User: The target is the Impact N-terminal domain-containing protein from the FCB group, possibly just one domain of it.

Target sequence: MKETVSGTPVLEKQSRFLACGTPFSSGDDPKELTGLLSKQYRLKKASHLSWAVRLSNGTEVKNDGGESGSGRCILDVMREMDVENCLVLVARWYGGKHLGGLRFRIYRRTTAELISSFSSPL

Starting nanobody, numbered sequentially along the chain: QVQLVETGGGLVQPGGSLKLSCAASGSISSFAYMGWYRQAPGKQRELVATMFSDGDTYSEDSVKGRFTISRDNAKNTVYLQMNSLKPEDTAVYYCNALGRGITGEDYWGQGTQVTVSS

Structure prediction before any mutation:
Amino acid sequence: MKETVSGTPVLEKQSRFLACGTPFSSGDDPKELTGLLSKQYRLKKASHLSWAVRLSNGTEVKNDGGESGSGRCILDVMREMDVENCLVLVARWYGGKHLGGLRFRIYRRTTAELISSFSSPL
Amino acid sequence: QVQLVETGGGLVQPGGSLKLSCAASGSISSFAYMGWYRQAPGKQRELVATMFSDGDTYSEDSVKGRFTISRDNAKNTVYLQMNSLKPEDTAVYYCNALGRGITGEDYWGQGTQVTVSS
Repeated sequence: MKETVSGTPVLEKQSRFLACGTPFSSGDDPKELTGLLSKQYRLKKASHLSWAVRLSNGTEVKNDGGESGSGRCILDVMREMDVENCLVLVARWYGGKHLGGLRFRIYRRTTAELISSFSSPL
Repeated sequence: QVQLVETGGGLVQPGGSLKLSCAASGSISSFAYMGWYRQAPGKQRELVATMFSDGDTYSEDSVKGRFTISRDNAKNTVYLQMNSLKPEDTAVYYCNALGRGITGEDYWGQGTQVTVSS
């Protein structure tokens, strides 16, 4: 059983964003874990499901989910905050307004807020 | 604070080429990404192309295959090679950079005019 977490929804120019994550180990299948998160957090109708994985062995994988640059933004924040052995997924529900380059900031912000919420006592 | 200075704009005929340069006053490795935006008269500023810190790039569909973003880390400079220019590409082109971290700020250049006209 994999633990999952989600952040607080972000609303920007009528689009909604939700970051969520789950532990990810070498040998795990991104398709299975993104499916788990999609089911857990009811992401079926999201316009885009963007995600990234960062492992301590140096493996990095990203997927834009049809929104160019989004997976890179997630991965970059994971690098900057030194988060490993995790899959982070950001769902977007399109609200009818074009975001253009603003989307990079939103993907970074929503990822950073999720990761900041990871603080748990060891 | 970081300053971004664009050069290379000008007047060019349709089908022509221009190369824009954006020189940063500090190391470009300190940014999460750098890129180019453009703003035509009466329009919203729109993204054109982005260079992420690891060299990964993105271009908007309207310029894909015609515009190429590149960089020279030693000169702290990002470039936009613009080929097969069309009148629709007429705009002020702005260099942009985003600082790293959750508190990173946007930096903007003053812009350089590109005019594509016969």

Expert: All structures and binding effects discussed here are computed predictions, and none is measured.

User: The first round pairs L98H with R100Q in the binder's CDR3. Leu98 rests against target Arg105, and Arg100 forms a salt bridge with target Glu80. Suppose both replacements were present. Would this become a poorer binder?

Expert: No, it is predicted to be a better one, and it becomes the current lead. His98 touches target Arg108 as well as Arg105, while Gln100 stays against Glu80 without the salt bridge. Shedding positive charge near an arginine-rich surface may help, but neither replacement can be credited alone.

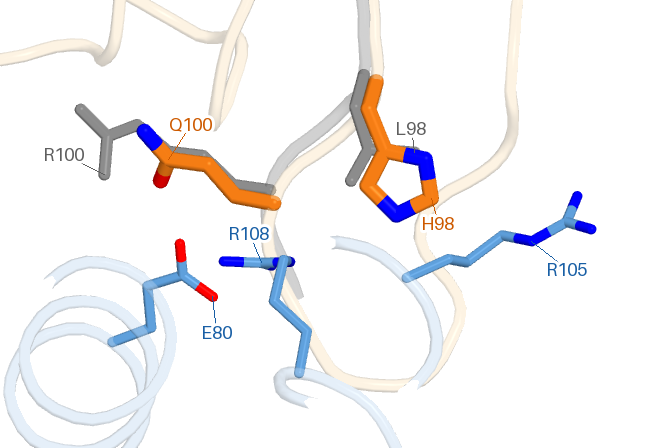
L98H and R100Q beside target Glu80, Arg105 and Arg108, with old side chains gray, new ones orange and target residues blue. In every panel, a dashed line is a polar contact in that particular model; the text counts only contacts that most of the models share.

User: In CDR2, binder Phe52 lies against target Arg72, Cys73 and Phe104. Does F52I weaken binding?

Expert: Yes, sharply, according to the prediction. No reliable bound arrangement emerges. Isoleucine is hydrophobic too, but it is shorter and branches next to the backbone, so it probably cannot fill the ring's place.

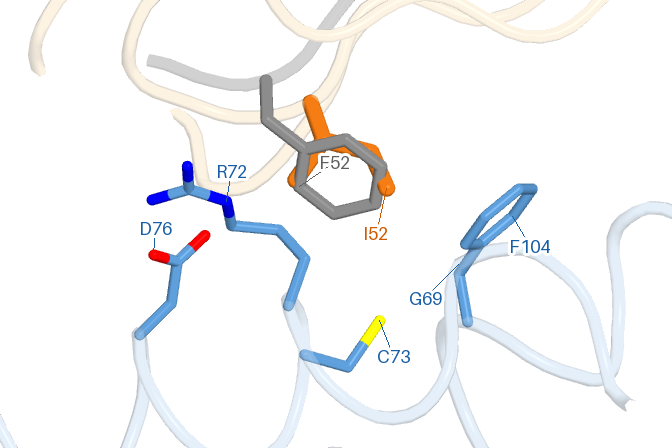
F52I near target Arg72, Cys73 and Phe104.

User: F52N changes that same ring, and D56S changes a CDR2 aspartate that forms salt bridges with target Lys62 and Arg72. Is the double variant going to bind worse?

Expert: Yes, it is expected to bind far worse, and the model cannot place it with confidence. Losing both a hydrophobic anchor and a complementary charge is a plausible cause, though their shares cannot be separated.

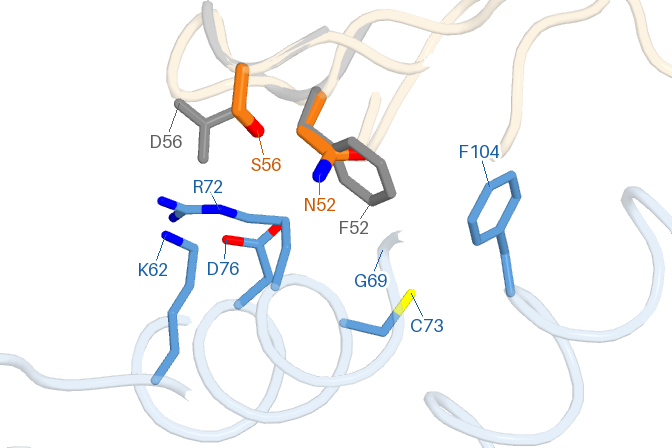
F52N and D56S overlaid on the lead's pose, near target Lys62, Arg72 and Phe104.

User: Binder Tyr33, in CDR1, contacts target Phe104 and Arg108. Suppose Y33R were present. Would binding suffer?

Expert: Yes, predicted binding is much poorer, with no convincing complex. Arginine likely gives up the aromatic packing on Phe104 while bringing positive charge toward target Arg105 and Arg108.

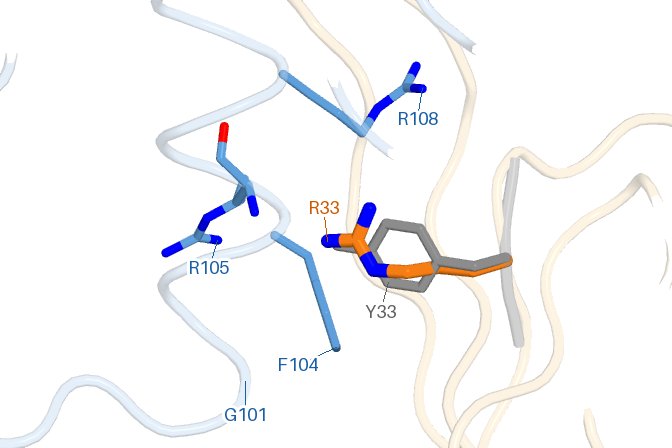
Y33R overlaid on the lead's pose, near target Phe104, Arg105 and Arg108.

User: Thr50, in the binder's CDR2, also touches target Phe104. Does T50I weaken binding?

Expert: Yes, in the model it does. Ile50 still meets Phe104, and binder Tyr58 gains contacts with target Arg103 and Phe104. However, binder Phe52 loses target Cys73, and binder Asp56 loses its salt bridge to target Lys62. The extra bulk seems to push CDR2 out of its fit.

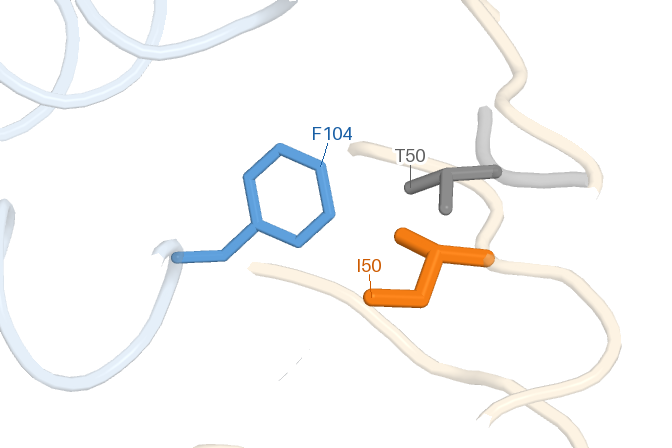
T50I beside target Phe104.

User: Binder Ser53, in CDR2, has no lasting contact with the target. Is the S53T variant going to bind worse?

Expert: No, the prediction is better binding, so Thr53 joins the current lead. It makes no steady contact either, although binder Asp54 now leans on target Arg72 and binder Tyr58 stops doing so. Threonine might steady the loop, but the contacts do not really explain the gain.

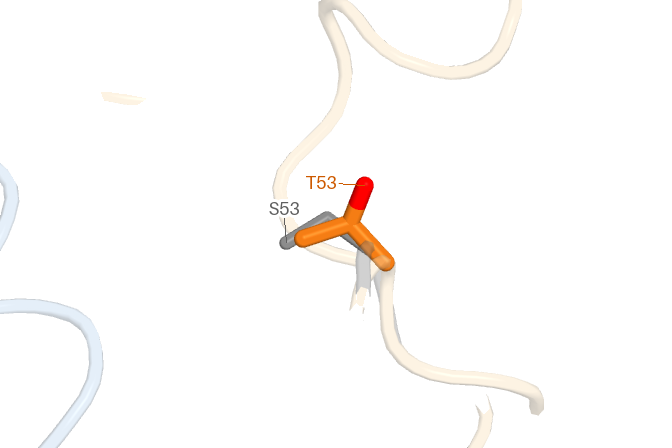
S53T, with no target residue close enough to be drawn.

User: With Thr53 in place, binder Phe52 still contacts target Arg72, Cys73 and Phe104. Suppose F52I were present now. Would this be a poorer binder?

Expert: Yes, a far poorer one by prediction, again without a dependable binding position. The neighboring threonine apparently does nothing to make isoleucine fit.

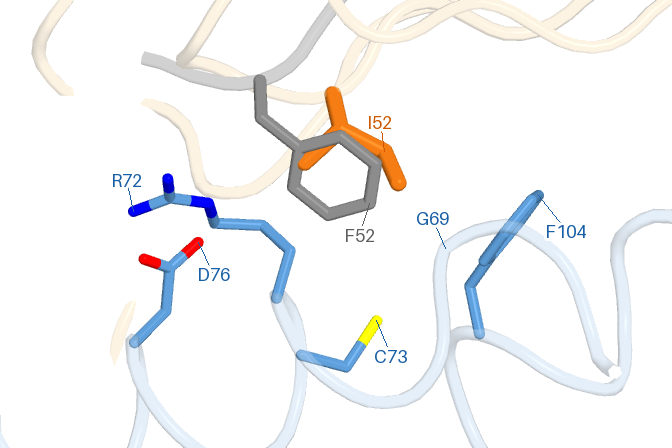
F52I beside target Arg72, Cys73 and Phe104.

User: Back at binder Thr50, which sits against target Phe104, does T50L weaken binding?

Expert: Yes, the computed loss is large. Leu50 keeps the Phe104 contact, but the binder's Asp54 stops packing on target Arg72, its Asp56 loses target Lys62, and its Tyr58 leaves target Ser68. As with isoleucine, a larger side chain here appears to dislodge the rest of CDR2.

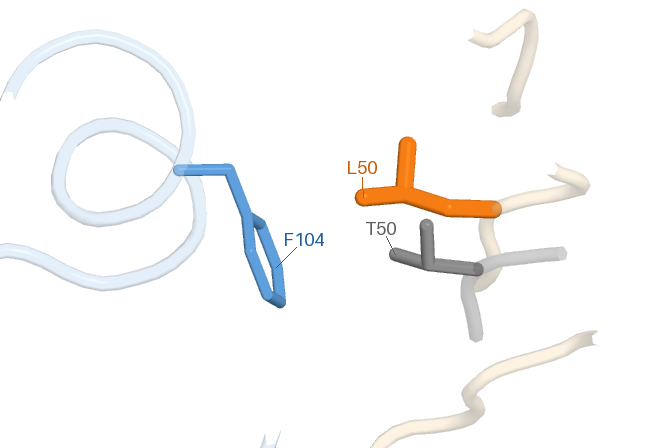
T50L beside target Phe104.

User: F52L puts leucine where the binder's ring meets target Arg72, Cys73 and Phe104. Is this variant going to bind worse?

Expert: No, it is expected to bind about equally, and the current lead keeps Phe52. Leu52 holds Arg72 and Phe104 but not Cys73. Binder Thr53 gains hydrogen bonds to target Arg72 and Asp76, while binder Glu60 loses its salt bridge to target Arg103. Leucine branches farther from the backbone than isoleucine, which may let it mimic the ring better.

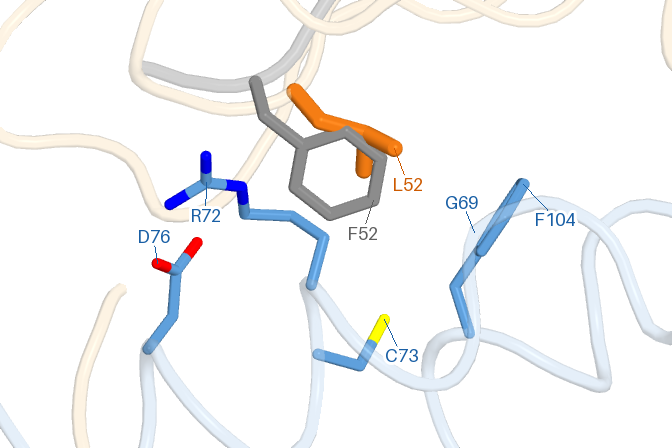
F52L near target Arg72, Cys73, Asp76 and Phe104.

User: Binder Asp56 pairs with target Lys62 and Arg72. Suppose D56F were present. Would the nanobody become a poorer binder?

Expert: Yes, the model makes it a poorer one. Phe56 settles against target Gly69 and Arg72, and binder Tyr58 trades Gly69 for target Arg103 and Phe104. This new packing probably cannot repay the loss of two salt bridges.

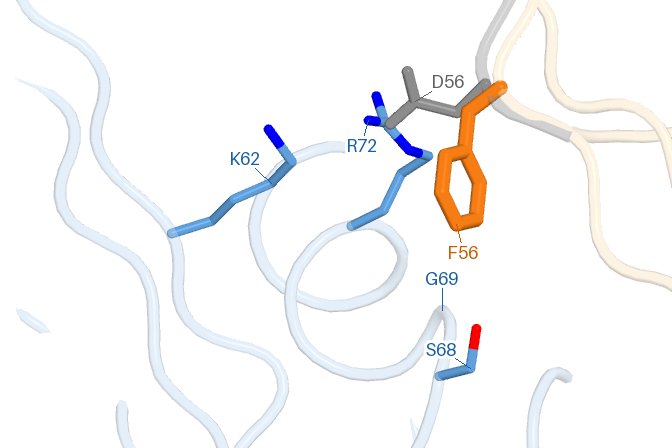
D56F near target Lys62, Gly69 and Arg72.

User: Asp54, in the binder's CDR2, forms salt bridges with target Arg72 and Arg79 and lies close to target Asp76. Does D54M weaken binding?

Expert: No, it is predicted to strengthen it, and Met54 enters the current lead. Methionine lies along both arginines, and binder Asp56 adds packing against Arg72. The likely advantage is that a neutral, flexible chain keeps touching the arginines without being repelled by Asp76.

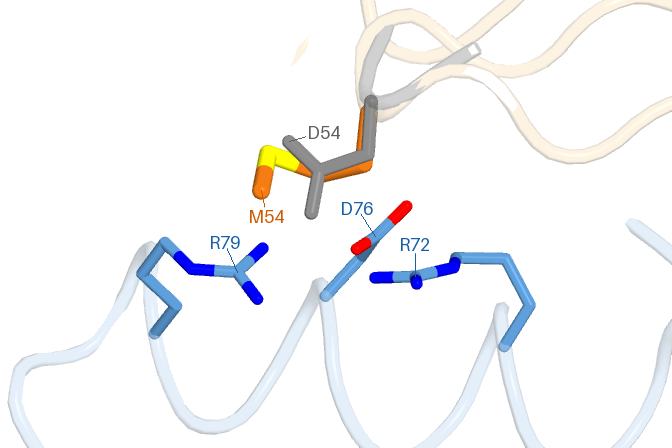
D54M among target Arg72, Asp76 and Arg79.

User: This round combines A32V and F52S. Binder Ala32, in CDR1, only grazes target Asp76, Glu80 and Arg108, while Phe52 sits on target Arg72, Cys73 and Phe104. Is the variant going to bind worse?

Expert: Yes, far worse in the prediction, which finds no trustworthy complex. I suspect the small, polar serine leaves the ring's space empty, but this pair alone cannot establish that.

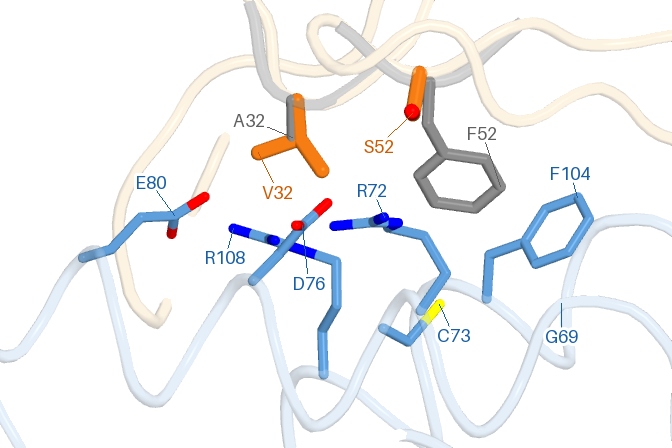
A32V and F52S overlaid on the lead's pose, near target Arg72, Cys73, Phe104 and Arg108.

User: Suppose F52I were present alongside Met54, replacing the same contacts with target Arg72, Cys73 and Phe104. Would that make a poorer binder?

Expert: Yes, predicted binding falls steeply, and its placement remains uncertain. The same result in three backgrounds suggests that the problem is isoleucine's own shape.

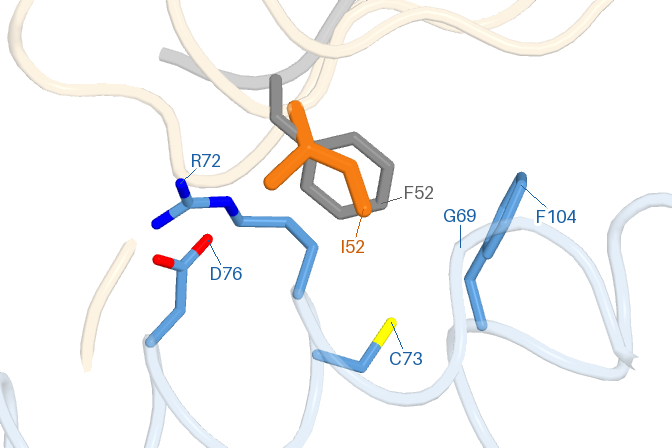
F52I overlaid on the lead's pose, near target Arg72, Cys73 and Phe104.

User: The binder's Gly101, in CDR3, makes a backbone hydrogen bond to target Glu80. Does G101I weaken binding?

Expert: No, modelled binding looks unaffected, and the replacement is not kept. Ile101 preserves the hydrogen bond and reaches target Ala112. There seems to be room for a side chain here, with little reward for filling it.

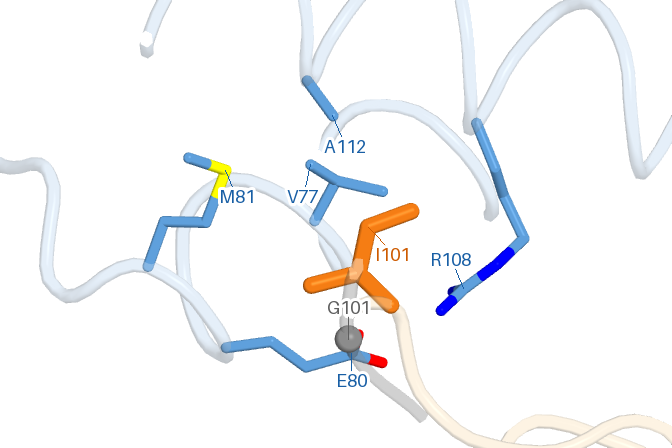
G101I near target Glu80 and Ala112.

User: Binder Met54 lies along target Arg72 and Arg79, and binder Asp56 pairs with target Lys62 and Arg72. Is a variant with M54D and D56S going to bind worse?

Expert: Yes, it is computed to bind far worse. Asp54 forms a salt bridge with Arg72 alone, and Ser56 merely brushes that arginine. Both replacements may contribute, since one undoes an earlier gain and the other removes two salt bridges. An acid at 54 does not appear to substitute for one at 56.

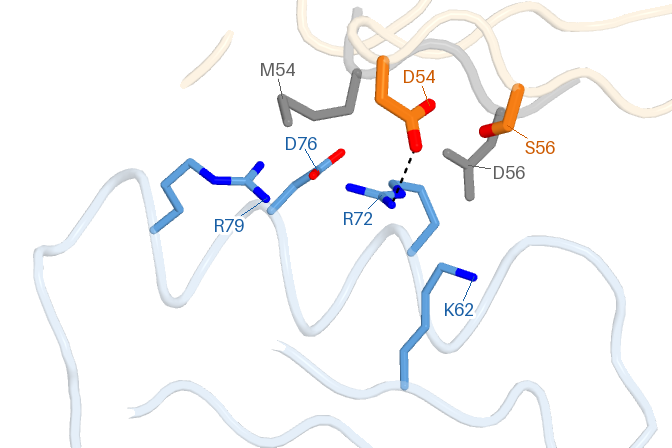
M54D and D56S near target Lys62, Arg72, Asp76 and Arg79.

User: Binder Gly99, in CDR3, makes only glancing contact with target Arg108. Suppose G99Y were present. Would binding be poorer?

Expert: No, it should be about as good as before by prediction, so the current lead stands. Tyr99 hardly reaches Arg108 either, though the backbone of binder Gly101 gains a hydrogen bond to it. The ring probably lies mostly outside the interface.

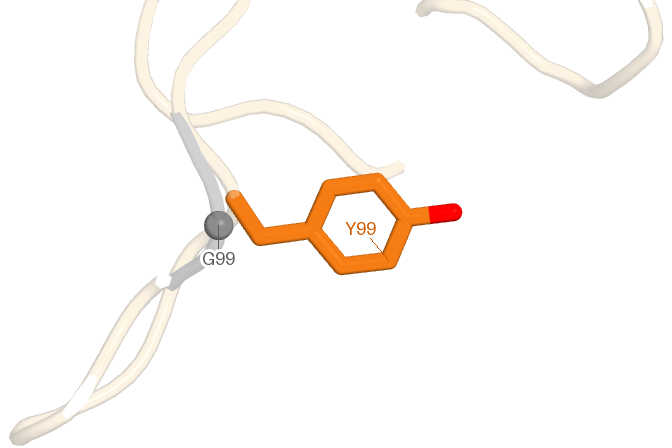
G99Y, with no target residue near enough to be drawn.

User: Binder Ala32 skims target Asp76, Glu80 and Arg108. Does A32V on its own weaken binding?

Expert: No, predicted binding is about unchanged, and Ala32 stays. Val32 presses against Arg108 and binder Gly101 hydrogen-bonds to that arginine, but binder Gln100 and Gly101 both lose Glu80, which looks like an even trade. This also points to F52S as the main cause of the earlier pair's loss.

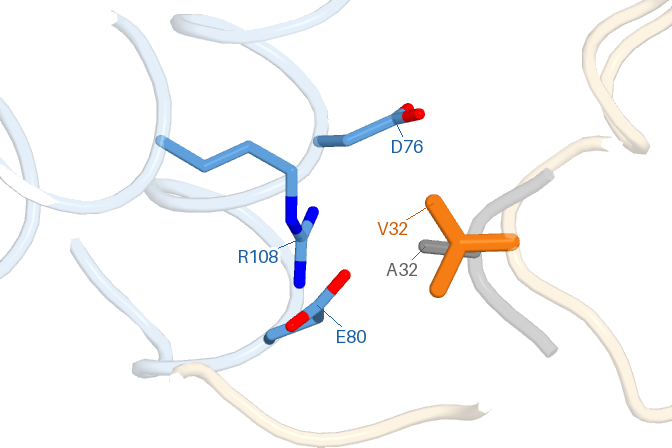
A32V near target Asp76, Glu80 and Arg108.

User: In the current lead, binder Asp56 packs against target Arg72 besides forming salt bridges with it and Lys62. Is the D56F variant going to bind worse in this background?

Expert: Yes, far worse in the model, and the nanobody shifts on the target. Phe56 moves onto target Cys73 and Phe104, binder Tyr33 and Thr50 lose Phe104, and binder Phe52 loses Arg72. The aspartate's salt bridges likely help hold CDR2 in register.

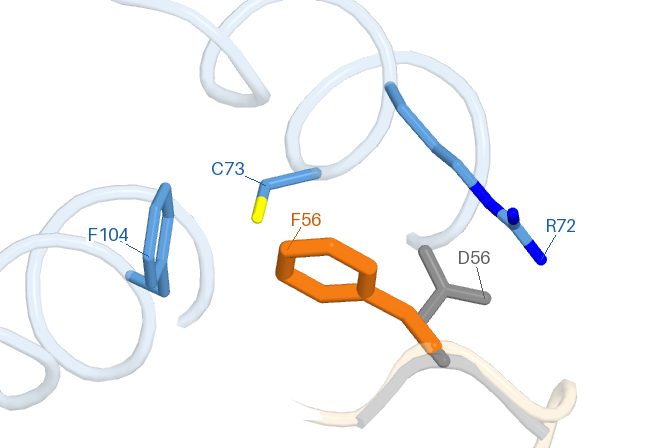
D56F near target Arg72, Cys73 and Phe104, with the old binder overlaid on the variant's pose.

User: Tyr58, in the binder's CDR2, covers Ser68 and Gly69 in a target loop. Suppose Y58K were present. Would this become a poorer binder?

Expert: Yes, a much poorer one is predicted, with no well-defined complex. Lysine lacks a flat face to lay on the loop, and its charge may be repelled by target Lys62, Arg72 and Arg103.

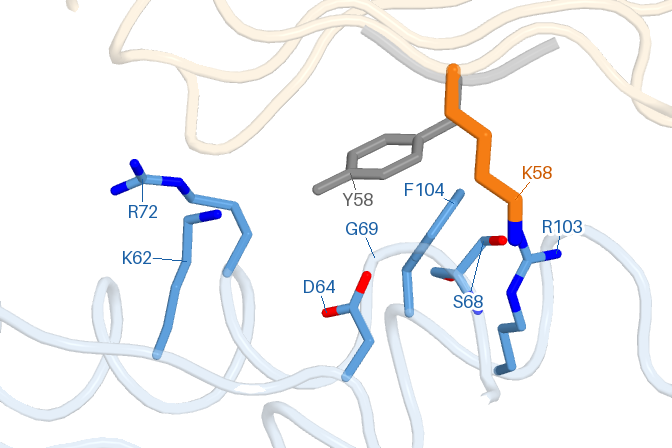
Y58K overlaid on the lead's pose, near target Lys62, Ser68, Gly69, Arg72 and Arg103.

User: Which design is best overall, and what does this target want from a binder?

Expert: The best carries S53T, D54M, L98H and R100Q. It is predicted to bind far better than the starting nanobody, with a confidently modelled interface.

Final sequence: QVQLVETGGGLVQPGGSLKLSCAASGSISSFAYMGWYRQAPGKQRELVATMFTMGDTYSEDSVKGRFTISRDNAKNTVYLQMNSLKPEDTAVYYCNAHGQGITGEDYWGQGTQVTVSS

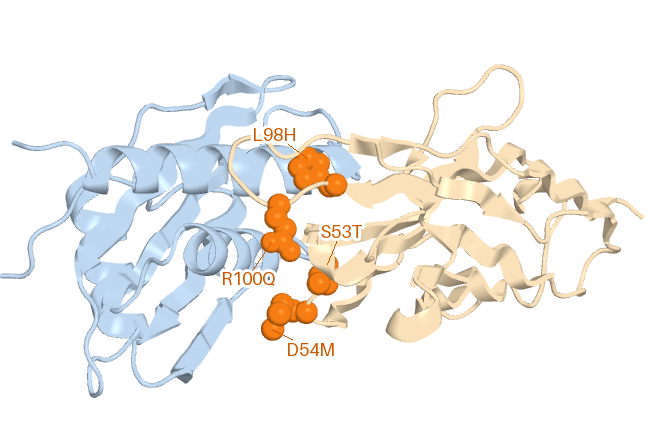
The whole final complex, with the target pale blue, the binder pale orange and side chains that differ from the start as orange spheres.

The predictions favor a close fit around Phe104 on a target helix, supplied by binder Tyr33, Leu47, Thr50 and Phe52. Position 52 suits phenylalanine or leucine, position 50 does better with threonine than with larger hydrophobic residues, and the tyrosines at 33 and 58 are worth keeping.

Around the target's basic residues, they favor carefully placed charge. Binder Asp56 should stay paired with target Lys62 and Arg72, whereas position 54, near target Asp76, prefers neutral methionine. Binder Glu60 and Asp106 form salt bridges with target Arg103 and Arg105, though neither was varied. Thr53 is favored for unclear reasons, and His98 and Gln100 are supported only as a pair. Added bulk at binder positions 32, 99 and 101 changes little.

The replacements to avoid, on these predictions, are isoleucine or small polar residues at 52, extra bulk at 50, loss of the acid at 56, and positive side chains in place of the tyrosines at 33 and 58.